# Designing a nanobody against 4a-hydroxytetrahydrobiopterin dehydratase

The target is 4a-hydroxytetrahydrobiopterin dehydratase from Aliicoccus persicus.

Target sequence: MSVMEQVKKLEDKDWVLKNDDLIVKKFTFENHLDGANFAKKVSVYAEAVIHHPEIRIGYKEVTVGWRTYSEDGLTEKDVAGAKATDRLFKVMF

Starting nanobody, numbered sequentially along the chain: QVQLQESGGGLVQAGGSLRLSCAASGSIENILFNGWYRQAPGKEREQVAGIYETGGTDYADSVKGRFTISRDNDTVYLQMNSLKPEDTAVYYCAAVAFGESPDVVFYLYWGQGTQVTVSS

Here is the predicted structure of the unmutated complex.
């Protein structure tokens, strides 16, 4: 299954493709500290695999964006990151 | 504690091949990612190859077309072909596993490393 076929499946899970090189999803929380803790745990995954997302923490809201800067598009790293992000959210909440 | 152990390193002439293996001392559930890393003297550790839960693979530019990562259930391999002196380094395997616990979500396992030396 190609990277882009996998991205299409992630769009069914509310990930949004932007400019063919970034997949982004917004997560909402009952309290602000849950969002901050979620963002920290996404970063634990990122450090382990040495591939890092853009993370924006707003009030009770976290936006996570995966992309591969050294390529002209999304890679397996971005798909794996998005899947790990969704699994983390499901386990924590 | 489960630990990873590399094998298959050694001395080889430029142009030669080696196959590294990585085995766990016990069972690791829910592996999301297996990786090979290397560190040469005076340099930072770099990711050489990775294989994701999906079977998708990724490689550093310096090894594309020469190295192949694979996984056979309990063992991860790195086939290294067309070796160059600049491939000389200690090679480490690693695994990232999903813990399914809110307290500890991701587990990281490292091997102790195996020396690969490529002579001219």
């Amino acid at each position: 299954m190609s990277v882009m076929e996998q991205v299409k499946k992630l769009e069914d899970k509310d990930w949004v493709l932007k400019n063919d090189d970034l997949i982004v999803k917004k997560f909402t929380f009952e309290n602000h500290l849950d969002g901050a803790n979620f963002a920290k745990k996404v970063s634990v995954y990122a450090e382990a695999v040495i591939h890092h997302p853009e993370i924006r923490i707003g009030y009770k809201e976290v936006t996570v964006g995966w992309r591969t800067y050294s390529e002209d598009g999304l890679t397996e790293k971005d798909v794996a990151g998005a899947k790990a992000t969704d699994r983390l959210f499901k386990v924590m909440f | 504690q489960v630990q990873l152990q590399e094998s298959g390193g050694g001395l080889v002439q430029a142009g030669g091949s080696l196959r590294l293996s990585c085995a766990a001392s016990g069972s690791i559930e829910n592996i999301l990612f297996n990786g090979w890393y290397r560190q040469a003297p005076g340099k930072e550790r770099e990711q050489v190859a990775g294989i994701y839960e999906t079977g998708g693979t990724d490689y550093a530019d310096s090894v594309k077309g020469r190295f192949t990562i694979s996984r056979d259930n309990d063992t991860v391999y790195l086939q290294m072909n067309s070796l160059k002196p600049e491939d000389t380094a200690v090679y480490y395997c690693a695994a990232v596993a999903f813990g399914e616990s809110p307290d500890v979500v991701f587990y990281l396992y490292w091997g102790q490393g195996t020396q690969v030396t490529v002579s001219s």

Every structure and binding outcome here is a computed prediction, not a measurement.

## CDR3 and the edge of CDR2

The first candidate, V105A, shortens a CDR3 valine resting against the target's Leu88. It is predicted to outperform the starting nanobody and becomes the parent sequence, the base for further replacements. Ala105 only grazes Leu88, while the binder's Asp103 gains a backbone hydrogen bond to target Lys41 and its Lys64 loses a salt bridge to target Glu71. A smaller side chain may let the loop settle differently.

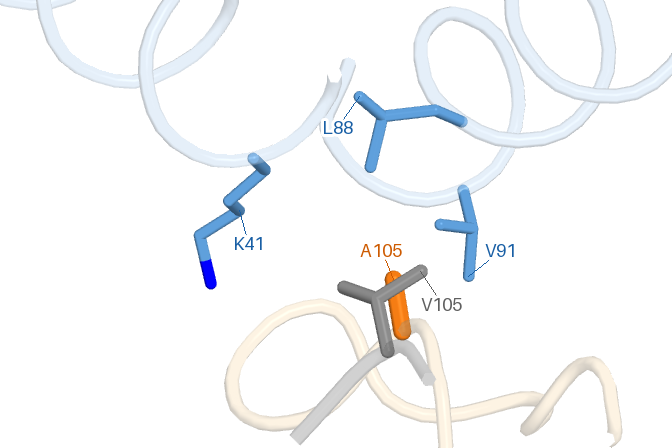
V105A beside target Lys41, Leu88 and Val91, with the old side chain gray, the new one orange and target residues blue. Dashes in these pictures mark polar contacts in a single prediction; the text follows the consensus of the predictions, so the two can differ.

D58E+L108R changes an aspartate paired with target Lys77 and a leucine touching target Ala48. The binder likely ranks above the parent sequence, so both replacements stay. Each new residue keeps its partner. The binder's Asn30, Thr54 and Phe98 gain contacts with target Arg87, Ala80 and Leu88 respectively, though several polar links disappear, including binder Glu53's salt bridge to Arg87. Neither replacement can be credited alone.

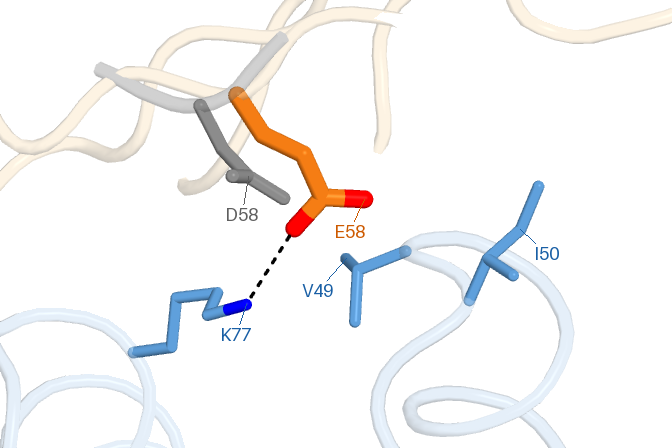
D58E beside target Val49, Ile50 and Lys77.

F106L removes a CDR3 ring that lies against target Lys41, Tyr45, Ala84 and Leu88. When it is introduced, predicted binding declines sharply, and the parent sequence stands. The nanobody no longer has a reliable placement on the target. Leucine is hydrophobic too, but probably cannot cover the same surface.

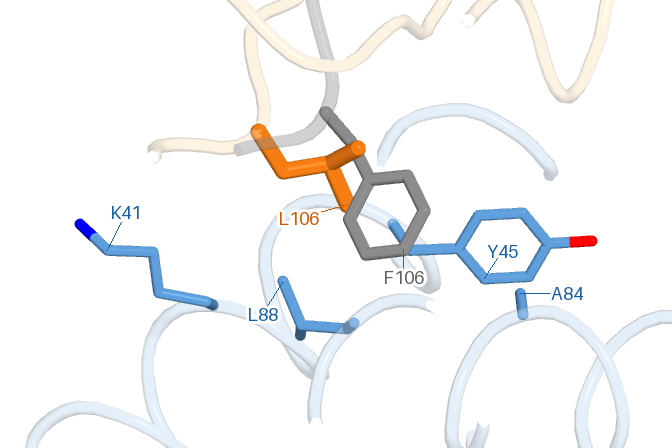
F106L among target Lys41, Tyr45, Ala84 and Leu88.

## CDR1 and its neighboring loops

F33Y+E100D+F106Y alters that same ring, along with Phe33 and Glu100, which touch target Val49 and Val91 respectively. Modelled binding suffers badly, and the set is discarded. Tyr33 still meets Val49, Asp100 has no lasting partner, and Tyr106 hydrogen-bonds to the backbone of target Ala84 but gives up Lys41 and Leu88. Lost packing may outweigh the new bond, though any of the three could contribute.

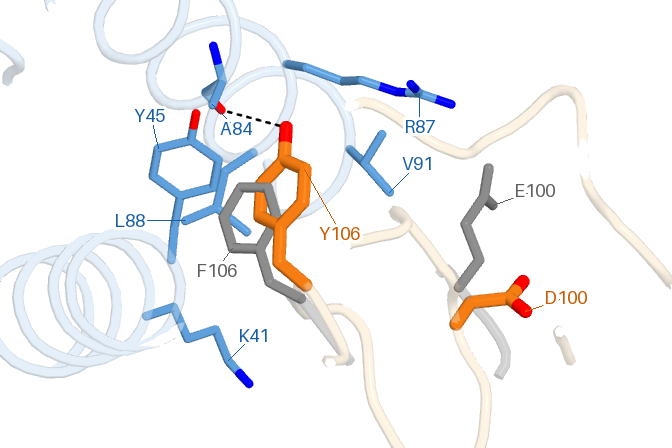
F106Y+E100D near target Lys41, Tyr45, Ala84, Leu88 and Val91.

F33L changes only the CDR1 ring on target Val49. This variant is dropped, as it is expected to bind worse. Leu33 still reaches Val49, but the binder's Tyr52 loses that residue and its Thr54 loses target Ala80. A flat ring at position 33 may help position CDR2.

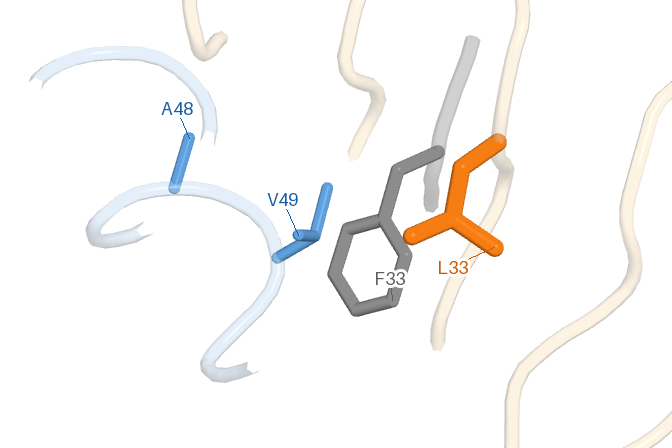
F33L beside target Ala48 and Val49.

F106V puts a small, branched residue in place of the ring spanning target Lys41, Tyr45, Ala84 and Leu88. It is predicted to underperform the parent sequence by a wide margin and is set aside. No dependable complex emerges, perhaps because valine is too short to bridge those residues.

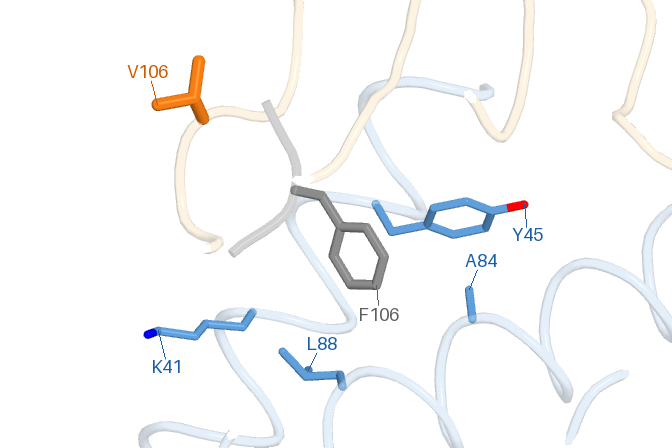
F106V laid onto the earlier design's pose, with target Lys41, Tyr45, Ala84 and Leu88.

N30Q+L32F+Y52D spans two loops. The binder's Asn30 hydrogen-bonds to target Arg87, Leu32 touches target Tyr45, and Tyr52 lies against target Val49, Lys77 and Ala80 while bonding to Val49's backbone. This candidate likely ranks far below the parent sequence, which is retained. Its position on the target is uncertain. Trading a broad ring for a short, charged aspartate is a plausible cause, but is not tested alone.

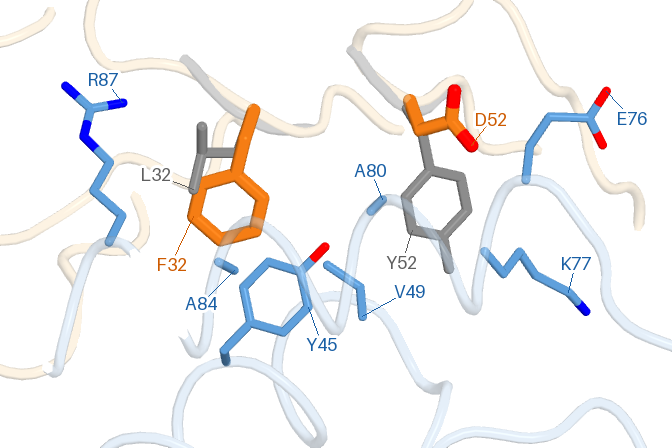
Y52D+L32F laid onto the earlier design's pose, near target Tyr45, Val49, Lys77 and Ala80.

## Around the target's Ile50 and Tyr45

E58R reverses the charge of the CDR2 residue that forms a salt bridge with target Lys77. Predicted binding improves, and Arg58 joins the parent sequence. It now leans on target Ile50. The binder's Tyr52 and Thr54 add contacts with target His51 and Val79, while its Tyr37 loses a hydrogen bond to target Ala48's backbone. Arginine's long hydrocarbon stem may offer packing worth more than the salt bridge.

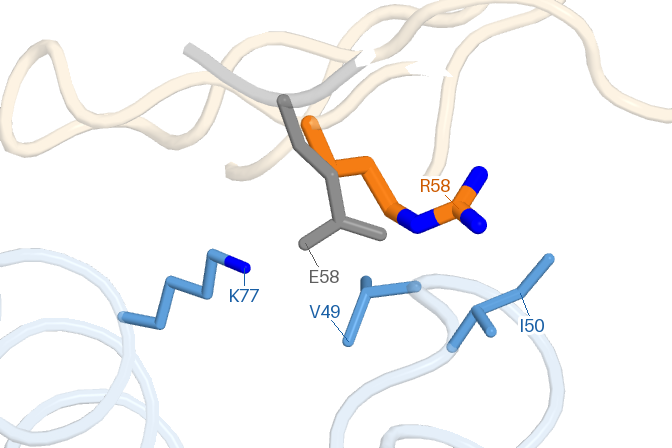
E58R beside target Val49, Ile50 and Lys77.

F106I swaps the ring against target Lys41, Tyr45, Ala84 and Leu88 for isoleucine. Computed binding suffers heavily, so Phe106 stays. The prediction settles on no convincing arrangement, again suggesting that shape matters as well as hydrophobicity.

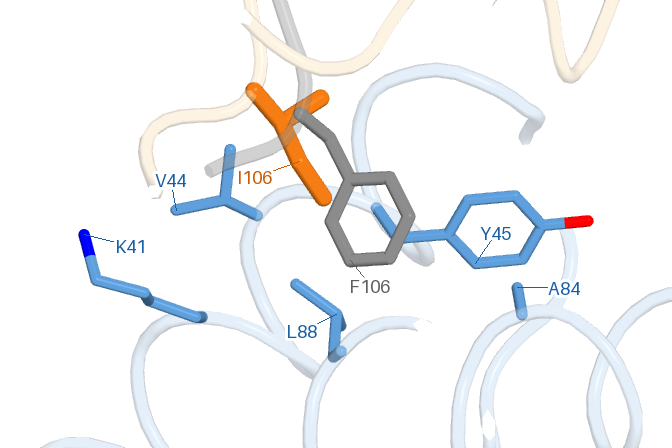
F106I among target Lys41, Val44, Tyr45, Ala84 and Leu88.

F33H+R58N+F106L changes the binder's contacts with target Val49, Ile50 and the Tyr45 patch, respectively. The variant is dropped, with far worse predicted binding. It has no trustworthy bound structure. F106L was very costly alone, so this says little about its two companions.

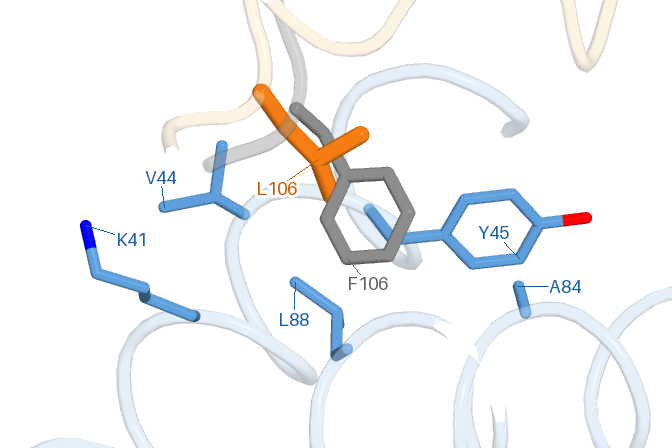
F106L among target Lys41, Val44, Tyr45, Ala84 and Leu88.

F33H+Y52F+E53D replaces Phe33 on target Val49, Tyr52 on target Val49, His51, Lys77 and Ala80, and Glu53, which merely brushes target Ala80 and Lys83. It is predicted to outperform the parent sequence, and all three replacements carry forward. His33 and Phe52 preserve the packing, although position 52 loses its hydrogen bond to Val49's backbone. Asp53 skims Ala80, and the binder's Val96 now reaches Val49. The rings seem to matter more than the hydroxyl, but the contacts do not single out a cause.

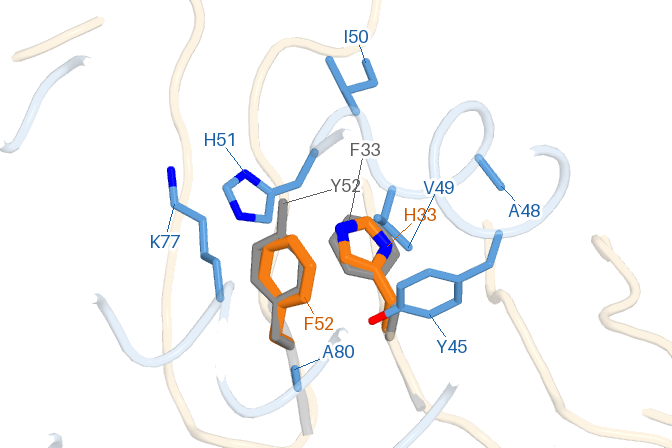
Y52F+F33H near target Val49, His51, Lys77 and Ala80.

## CDR2 and CDR3 along the target's helices

F106I returns in this updated parent sequence, where Phe106 still meets target Lys41, Tyr45, Ala84 and Leu88. The binder likely ranks far lower and is not kept. Ile106 touches target Val44, Tyr45 and Leu88, but the binder's Asp103 and Val104 lose their polar links to Lys41, and its Glu100 leaves target Val91. The ring may therefore brace much of CDR3.

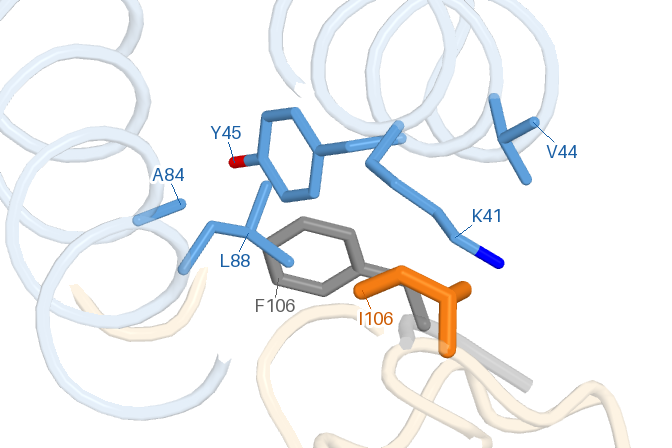
F106I beside target Lys41, Val44, Tyr45, Ala84 and Leu88.

T54I replaces a threonine that sits against target Glu76, Val79 and Ala80 and hydrogen-bonds to Glu76's backbone. Once it is introduced, predicted binding declines steeply, so Thr54 remains. Ile54 touches the same residues without the bond, and binder Phe52 loses target His51. Threonine's small size and hydroxyl probably suit this spot.

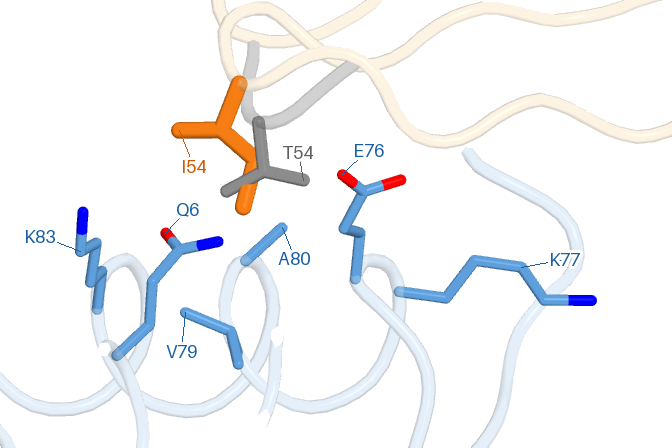
T54I near target Glu76, Val79 and Ala80.

R58I removes the arginine resting on target Ile50. Modelled binding suffers, and Arg58 is retained. Ile58 contacts target Lys77 instead, and binder Phe52 again loses target His51. Isoleucine may lack the reach to stay on Ile50.

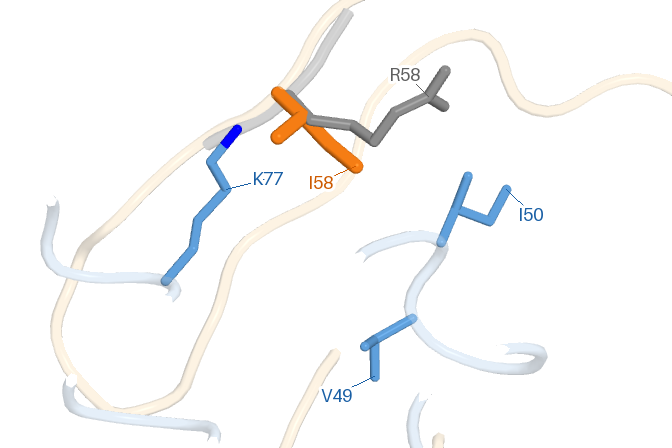
R58I beside target Val49, Ile50 and Lys77.

F106Y, now alone, adds a hydroxyl to the ring contacting target Lys41, Tyr45, Ala84 and Leu88. The variant is expected to bind far worse and is dropped. Tyr106 keeps Tyr45 and bonds to Ala84's backbone but sheds its other packing. The binder's Asp103 trades its Lys41 salt bridge for a backbone hydrogen bond, its Val104 loses a bond to Lys41, and its Glu100 leaves target Val91. Accommodating the hydroxyl seems to displace the loop.

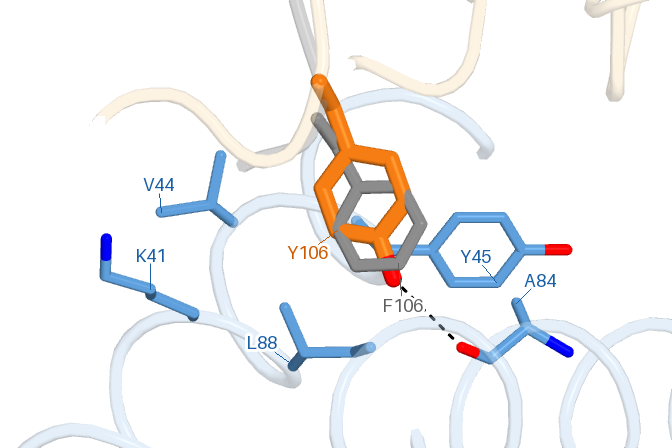
F106Y among target Lys41, Val44, Tyr45, Ala84 and Leu88.

F52I+F106Y pairs that replacement with removal of the CDR2 ring covering target Val49, His51, Lys77 and Ala80. It is predicted to fall far short of the parent sequence, which stands. No clear binding mode appears, and since F106Y is damaging alone, the effect of Ile52 remains unclear.

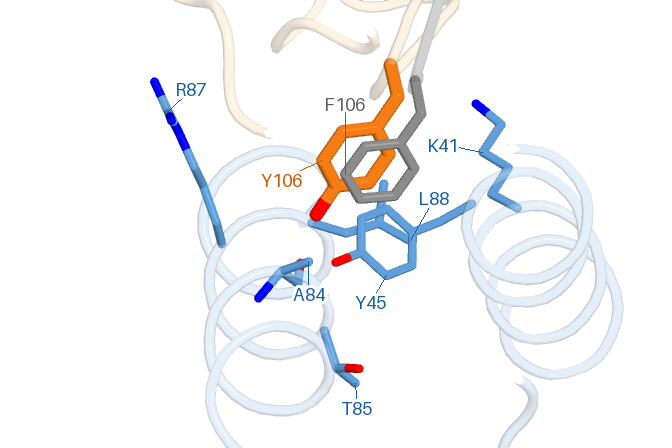
F106Y laid onto the earlier design's pose, near target Lys41, Tyr45, Ala84 and Leu88.

T54K+R58L changes the threonine bonded to target Glu76 and the arginine on target Ile50. The binder likely ranks far below the parent sequence and is discarded. It cannot be placed reliably, so contacts offer no explanation, though the result echoes the isoleucine replacements at both positions.

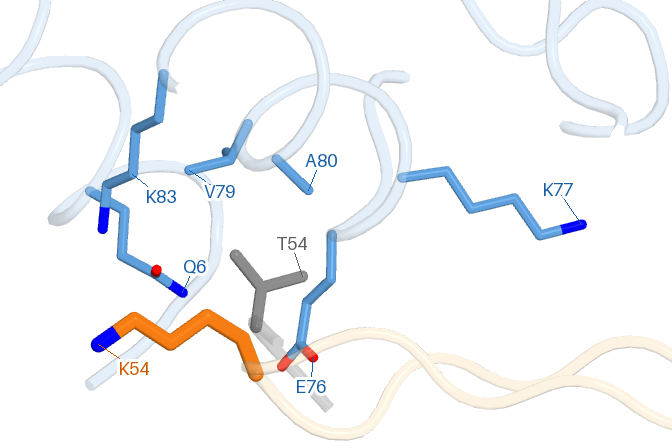
T54K near target Glu76, Lys77, Val79 and Ala80.

## The whole interface

The best design carries F33H+Y52F+E53D+D58R+V105A+L108R. It is predicted to bind far better than the starting nanobody, with a confidently modelled interface.

Final sequence: QVQLQESGGGLVQAGGSLRLSCAASGSIENILHNGWYRQAPGKEREQVAGIFDTGGTRYADSVKGRFTISRDNDTVYLQMNSLKPEDTAVYYCAAVAFGESPDVAFYRYWGQGTQVTVSS

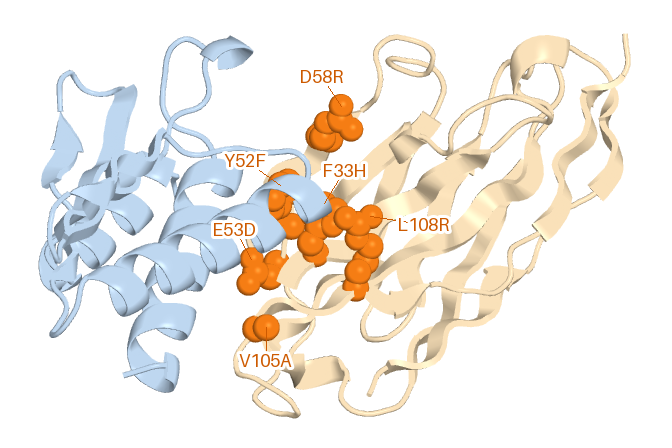
The final complex, with the target pale blue, the binder pale orange and side chains that differ from the start as orange spheres.

Above all, the predictions favor phenylalanine at binder position 106, against target Lys41, Tyr45, Ala84 and Leu88. They also favor threonine at 54 to bond with target Glu76's backbone, a long arginine at 58 to reach target Ile50, and alanine over valine at 105. Around target Val49, the best design keeps flat rings at 33 and 52, although histidine and phenylalanine there are supported only as part of a set.

The predictions argue against leucine, valine, isoleucine or tyrosine at 106, leucine at 33, and isoleucine at 54 or 58. In these models, a hydrophobic side chain or an extra hydrogen bond is a poor trade if it disturbs the surrounding loop's fit.